Engineer: The target is an OmpA-like domain-containing protein from Flavobacteriaceae, possibly just one domain of it: MKIPKIFFDLDKYDIKYVAEIQLQKVLAILNQYPTMSIDIRSHTDCRASYAYNERLSDNRAKATRMYLIDKGVAPNRLTAKGYGESQLVNDCGCEPTNESSCSELEHQKNRRSEFIITSINGKTCNE

The starting design is a 65-residue minibinder: QLEVLRVKLDPDTTEEEIEGLIEEIKKEPKKAKPKEIKLTMWEYVDNDKAFKALKRLLKAVKELQ

Modelled complex:
Amino acid sequence: MKIPKIFFDLDKYDIKYVAEIQLQKVLAILNQYPTMSIDIRSHTDCRASYAYNERLSDNRAKATRMYLIDKGVAPNRLTAKGYGESQLVNDCGCEPTNESSCSELEHQKNRRSEFIITSINGKTCNE
Amino acid sequence: QLEVLRVKLDPDTTEEEIEGLIEEIKKEPKKAKPKEIKLTMWEYVDNDKAFKALKRLLKAVKELQ
């Protein structure tokens, strides 16, 4: 049986679309605090379907998590989820017509990843 | 009753904002124990000054625990 080697994933959620300089800073913190855990949350602007944006952002969050794992971070220190356009930081929604009067710069503020430090000392008390 | 510290690291985050959080922690350590620290990074933004201040904040938070 021949297994396809191709996931020709030429879409926009590989690491080239995540700012590698910022990821190296996150990695440095994770290495300095080896028991730290983080939650990775990725977001889009509103200018595509809700379902598309949720999938895109989820793929980005998980690609980000895999990058850090490949750099040596233990998988159980990392969680990841995409939120699509559900948590905008400004009034730049597209409801109901999927149109927005906001500028590209205002939309760019919503195209973001958040890294939430959920624990610095690892397990709750004895570690 | 437990307080959550939130640090937003983005293009507009300043060293002074982070230093203010560090001073709040030192002033009232019992109230400053964080459950959650949020880092917000733009995909293409580099803010080395805020990042250095963030590392000092993390040290202060760890010393509370």

What is the site like?

Analyst: It includes a target strand running from Arg112 to Ile117, a helix bearing Gln22, Lys25, Val26 and Ile29, and charged residues such as Arg60, Lys109 and Arg111. All structures here are modelled, and all outcomes are predictions from scoring them, not measurements. The starting design has no reliable pose. It is our first template, meaning the best design so far, against which each trial is compared.

Engineer: The first trial swaps Phe51 to Asp, in the binder's second helix. What happens?

Analyst: The swap is computed to be unfavorable. It trades an aromatic ring for a small charged group, but neither version docks reliably, so contacts cannot explain the result.

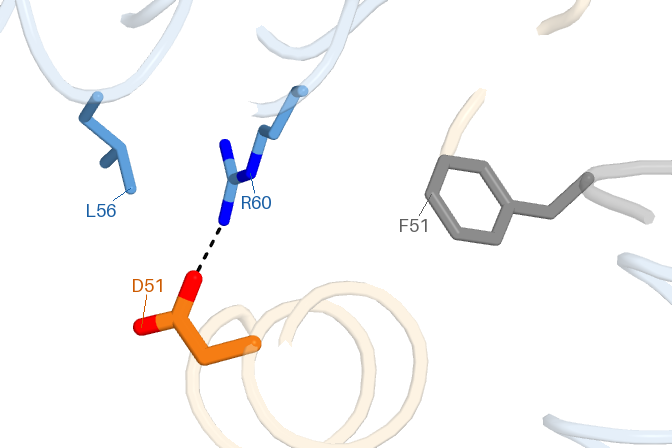
Phe51 to Asp near target Leu56 and Arg60, with the old binder laid onto the new pose, the old side chain gray, the new orange and target residues blue. These views use one predicted model apiece and draw its polar contacts as dashes; a bond that most other predictions lack is treated as absent in the text.

Engineer: And Leu58 to Phe, in the same helix?

Analyst: That makes a poorer predicted binder. The ring may be too bulky, though without a settled pose that is a guess.

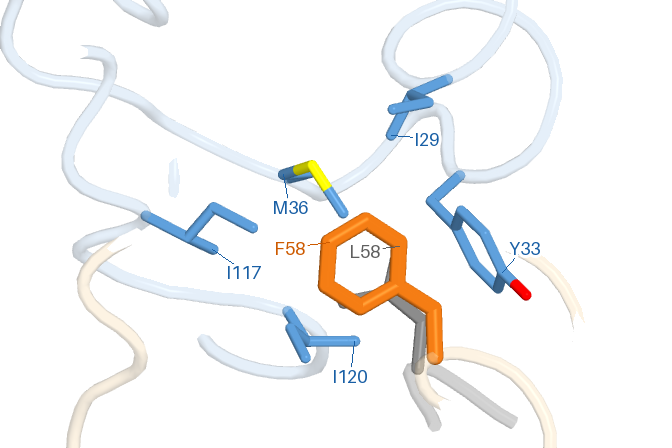
Leu58 to Phe among target Ile29, Tyr33, Met36, Ile117 and Ile120.

Engineer: What about Leu39 to Arg, in the binder's second strand?

Analyst: It is predicted to be harmful. The position may prefer a nonpolar side chain, but the docking remains uncertain.

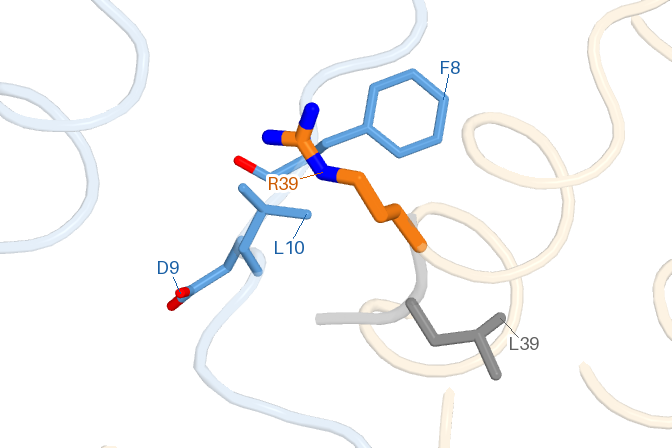
Leu39 to Arg near target Phe8, Asp9 and Leu10, with the old binder laid onto the new pose.

Engineer: Back in the helix, how does Phe51 to Trp fare?

Analyst: It is about level by the score, and still lacks a dependable pose. Compared with Asp, this suggests that keeping a hydrophobic group matters. The template keeps Phe.

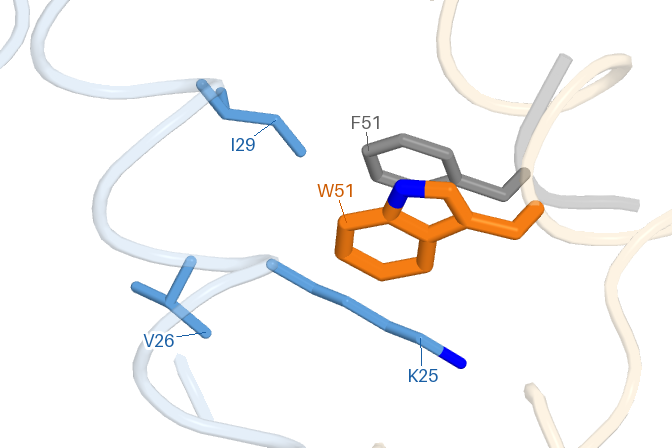
Phe51 to Trp beside target Lys25, Val26 and Ile29.

Engineer: Next come Ile37 to Leu in the strand, Glu43 to Leu and Asp46 to Leu in the following loop, and Lys62 to His in the second helix.

Analyst: Together they are computed to be neutral, and none is kept. The placement stays unresolved, and opposing effects could be cancelling.

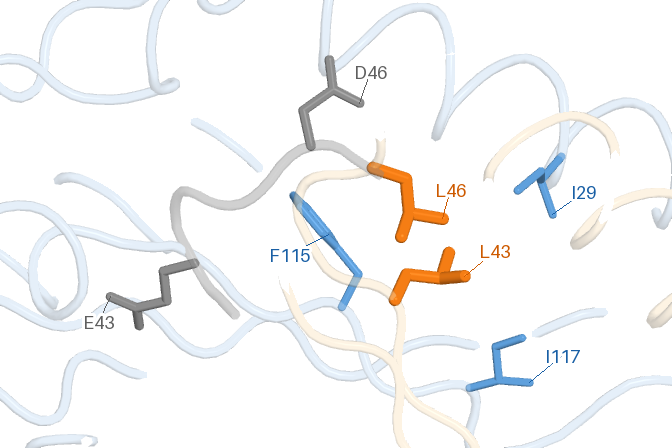
Glu43 to Leu and Asp46 to Leu with target Ile29, Phe115 and Ile117, the old binder laid onto the new pose.

Engineer: What of Glu36 to Arg and Leu39 to Ile in the strand, with Phe51 to Gln and Leu58 to Phe in the helix?

Analyst: That variant is less likely to bind, by the model, and again has no trustworthy pose. Phe58 is unfavorable alone, so it may contribute.

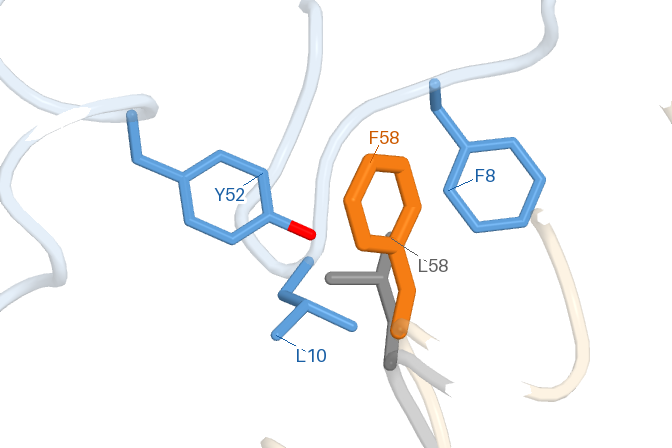
Leu58 to Phe near target Phe8, Leu10 and Tyr52, with the old binder laid onto the new pose.

Engineer: And Lys35 to Ile, in the second strand?

Analyst: It gives a far better predicted binder and becomes the template. There is now a defined pose, with the binder's strand running along the target's. Ile35 itself only grazes target Ile117, Thr118 and Ser119, too little to explain so large a gain. Side chains branched at the beta carbon favor strand geometry, so Ile may prepare this segment for pairing.

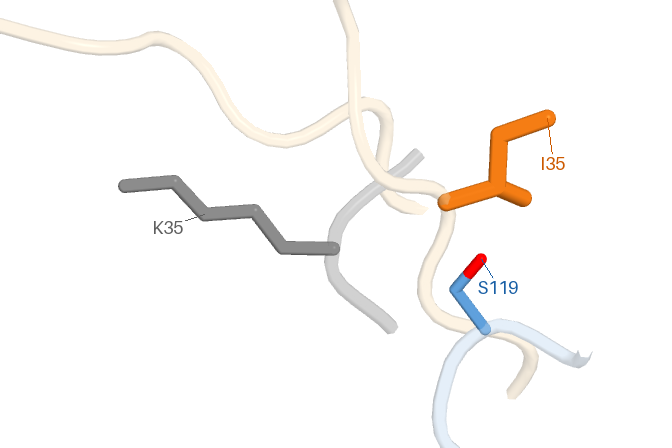
Lys35 to Ile beside target Ser119.

Engineer: On that template, take Thr40 to Leu, Glu43 to Asp, Leu54 to Met and Lys55 to Met. What do they replace?

Analyst: Strand residue Thr40 rests on target Arg112. In the loop, Glu43 forms salt bridges with target Arg60 and Arg111, and also packs against Arg111 and pairs with its backbone. Helix residues Leu54 and Lys55 meet target Ile29, with Leu54 also reaching Ile117. The combination is far inferior by the score. Asp43 retains only the Arg60 bridge, both methionines keep the old partners, and Leu40 adds target Glu114. Elsewhere, binder Asp12 loses its bridge to target Lys109, and Phe51 leaves target Gln22 and Val26. The shorter Asp may anchor the loop poorly, but no swap is isolated.

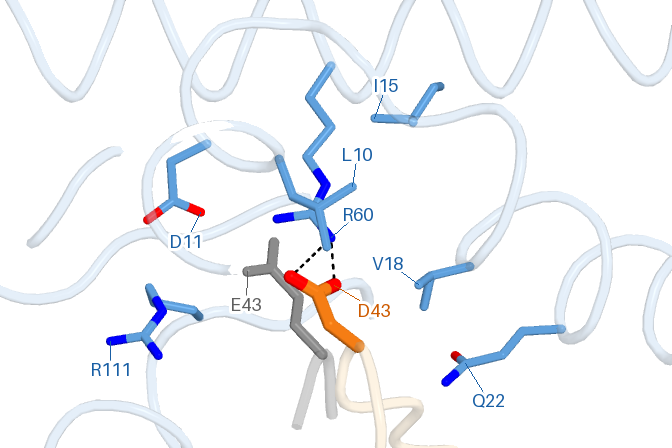
Glu43 to Asp with target residues including Gln22, Arg60 and Arg111.

Engineer: What about Glu43 to Met alone, removing the charge behind those salt bridges?

Analyst: It is predicted to be harmless, but no gain, so Glu stays. Met lies against target Arg60 and Arg111, keeps the backbone pairing and adds a backbone hydrogen bond to target Gln108. Binder Val45 gains one to target Gln22. These contacts plausibly offset the lost bridges.

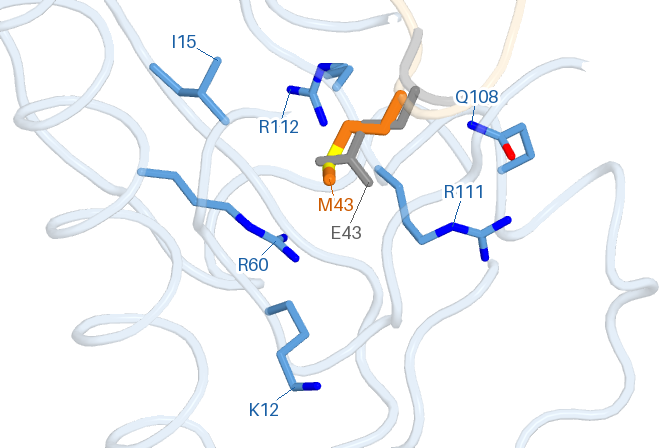
Glu43 to Met near target Arg60, Gln108 and Arg111.

Engineer: And Ile35 to Ala, where Ile only brushes the target?

Analyst: This is computed to be unfavorable. Ala skims just target Ile117, although binder Ile37 gains packing there. Ala is a weaker strand former, which fits the idea that position 35 supports backbone shape.

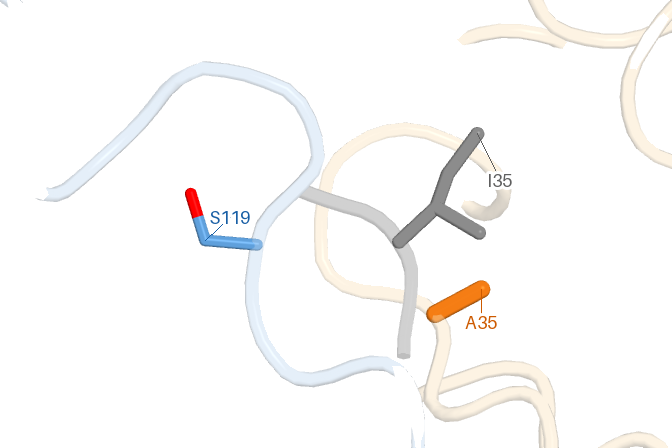
Ile35 to Ala beside target Ser119.

Engineer: Its neighbor Glu36 leans on target Ile116. How does Glu36 to Asp do?

Analyst: The variant is about as likely to bind, by the model, and is not kept. Asp makes only glancing contact with target Ile117 and Thr118, so the Ile116 packing seems dispensable at this position.

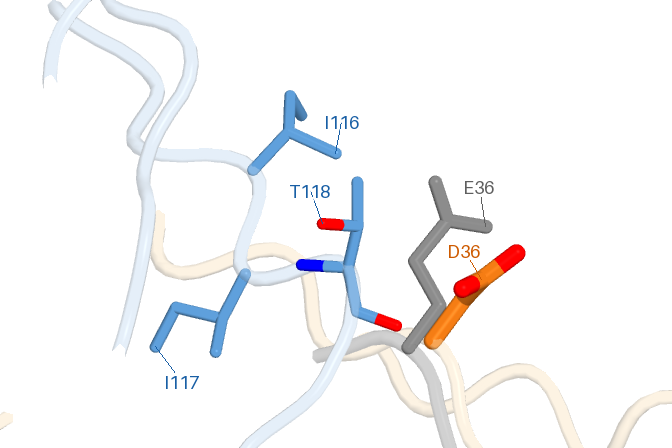
Glu36 to Asp near target Ile116, Ile117 and Thr118.

Engineer: In the binder's loop, Asn47 sits against target Gln22. What does Asn47 to Leu do?

Analyst: It yields a poorer predicted binder. Leu still meets Gln22, and binder Ile37 gains target Ile117, but binder Lys62 loses target Tyr33. An amide may suit the polar Gln22, or the loop's shape, better than a hydrocarbon does.

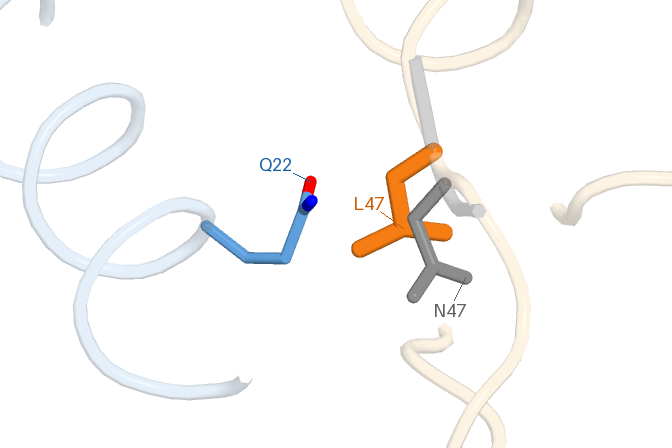
Asn47 to Leu beside target Gln22.

Engineer: And Leu54 to Phe, where the helix meets target Ile29 and Ile117?

Analyst: That is predicted to be harmful. Phe keeps both partners, and binder Thr40 and Met41 gain target Glu114 and Val26 respectively, while Phe51 loses target Gln22. The larger ring may shift the helix, so added contacts need not mean a better fit.

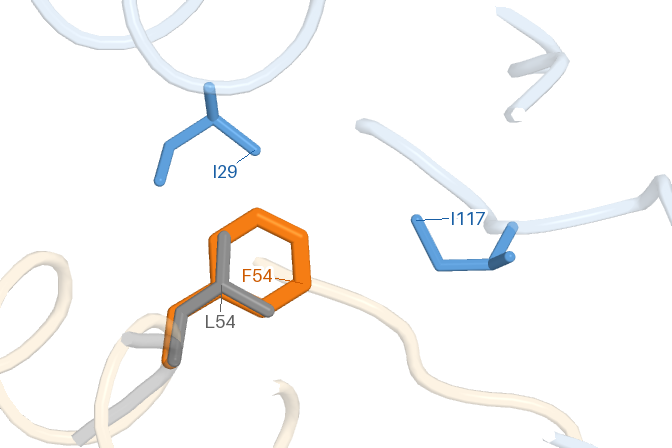
Leu54 to Phe against target Ile29 and Ile117.

Engineer: What about Glu43 to Leu on its own, again replacing the partner of target Arg60 and Arg111?

Analyst: It is superior by the score and becomes the template. Leu packs against target Phe8 and Arg111, keeps the backbone pairing and hydrogen bonds through its backbone to target Gln108. Binder Val61 gains a backbone hydrogen bond to target Asn121. Nonpolar contact with Phe8, which Met lacks, may make the difference. The earlier neutral combination also contains Leu43, but has no settled pose.

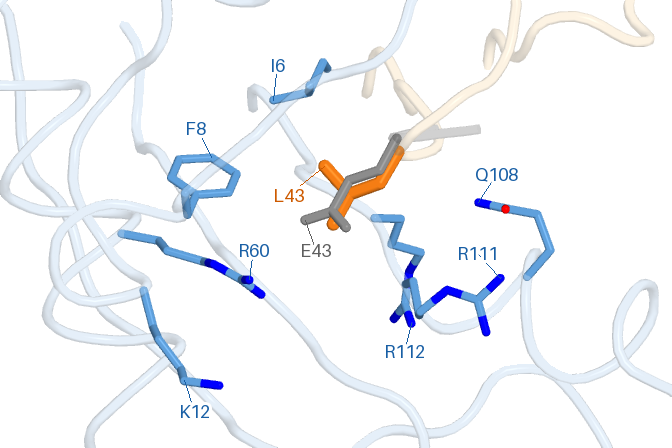
Glu43 to Leu near target Phe8, Arg60, Gln108 and Arg111.

Engineer: Now take Glu36 to Ser, Val45 to Leu, Phe51 to Glu and Lys55 to Val.

Analyst: In this template, Glu36 contacts target Ile116 and Thr118, and loop residue Val45 meets target Gln108. Phe51 covers target Lys25, Val26 and Ile29, while Lys55 just reaches Ile29. The variant is far less likely to bind, by the model, and loses its defined pose. Putting a charge against Val26 and Ile29 is a likely cause, echoing Asp51, though the other swaps may share the blame.

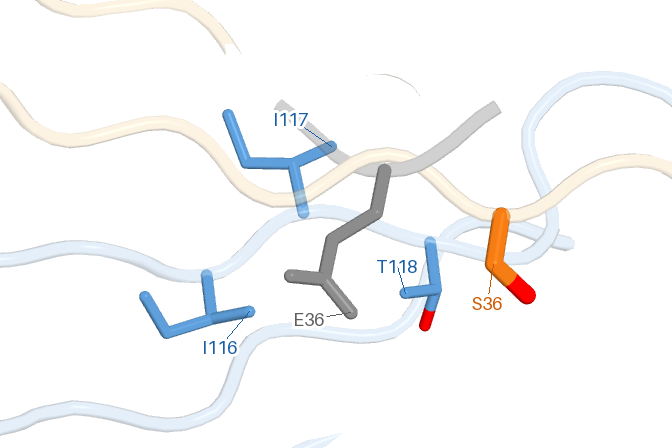
Glu36 to Ser near target Ile116, Ile117 and Thr118, with the variant laid onto the earlier design's pose.

Engineer: How about Pro29 to Gly, Leu43 to Glu, Tyr44 to Glu and Phe51 to Ile?

Analyst: Pro29, in the first helix, and Tyr44, in the loop, have no lasting target contact. Leu43 lies on target Phe8 and Arg111, and Phe51 on the target helix. The set is computed to be favorable, and all four enter the template. Glu43 regains its bridge to target Arg60 and keeps the Arg111 backbone pairing. Glu44 bridges to Arg111, though it sits near the like-charged target Glu104. Ile51 contacts target Gln22, Lys25 and Val26. Binder Met41 gains target Phe7, while Glu36 loses target Thr118 and Val61 loses its bond to target Asn121. Matching acids to the arginines may help, but no single swap can take the credit.

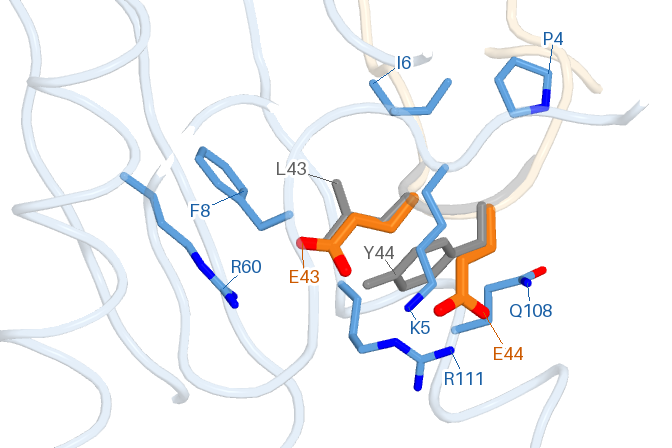
Leu43 to Glu and Tyr44 to Glu near target Phe8, Arg60, Gln108 and Arg111.

Engineer: With Glu44 between target Arg111 and Glu104, what does Glu44 to Phe do?

Analyst: It is about even by the score, so Glu stays. Phe rests on target Ile15 instead. Binder Glu43 and Val45 gain backbone hydrogen bonds to target Gln108 and Gln22 respectively, and Met41 loses target Phe7. Removing both an attraction and a repulsion may roughly balance out.

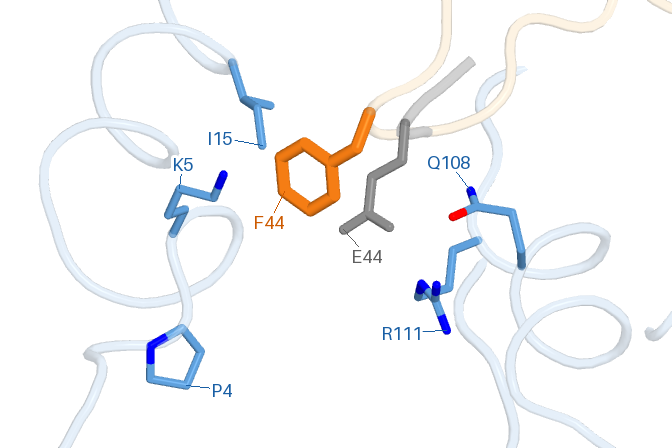
Glu44 to Phe near target Ile15, Gln108 and Arg111.

Engineer: Which design is best overall?

Analyst: The one carrying Pro29 to Gly, Lys35 to Ile, Tyr44 to Glu and Phe51 to Ile. It is a far better predicted binder than the start, with a confidently modelled interface: QLEVLRVKLDPDTTEEEIEGLIEEIKKEGKKAKPIEIKLTMWEEVDNDKAIKALKRLLKAVKELQ

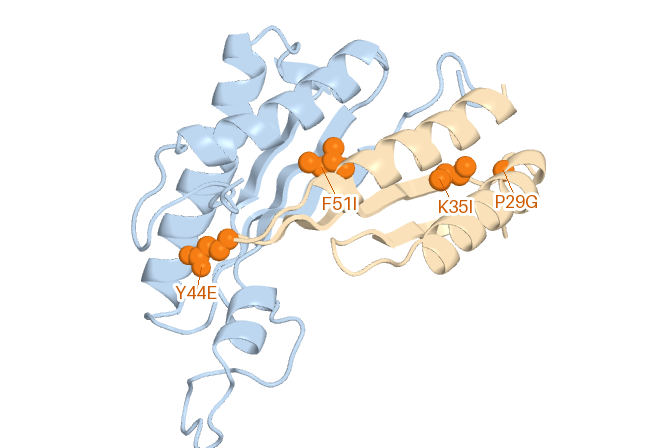
The final complex, with the target pale blue, the binder pale orange and side chains that differ from the start as orange spheres.

Engineer: So what does this target want from a binder?

Analyst: The predictions favor a paired strand, with the backbones of binder Ile37, Leu39 and Met41 bonded to target Ile117, Phe115 and Ser113. Ile at binder position 35 brings the clearest gain, probably by supporting that strand.

They also favor a hydrophobic helix face: Ile or Phe at 51 against target Val26, Leu54 against target Ile29 and Ile117, and Leu58 against target Tyr33, Met36 and Ile120. Around this core, binder Asp12, Lys38 and Asp48 form salt bridges with target Lys109, Glu114 and Lys25, and Asn47 hydrogen bonds to target Gln22. Position 43 accepts Glu, Met or Leu, all of which keep the backbone bond to target Arg111, with Leu best as a single swap. Positions 36 and 44 tolerate some change.

By these predictions, avoid Lys or Ala at 35, Leu at 47 and Phe at 54. With less structural evidence, they also disfavor acids at 51, Arg at 39 and Phe at 58.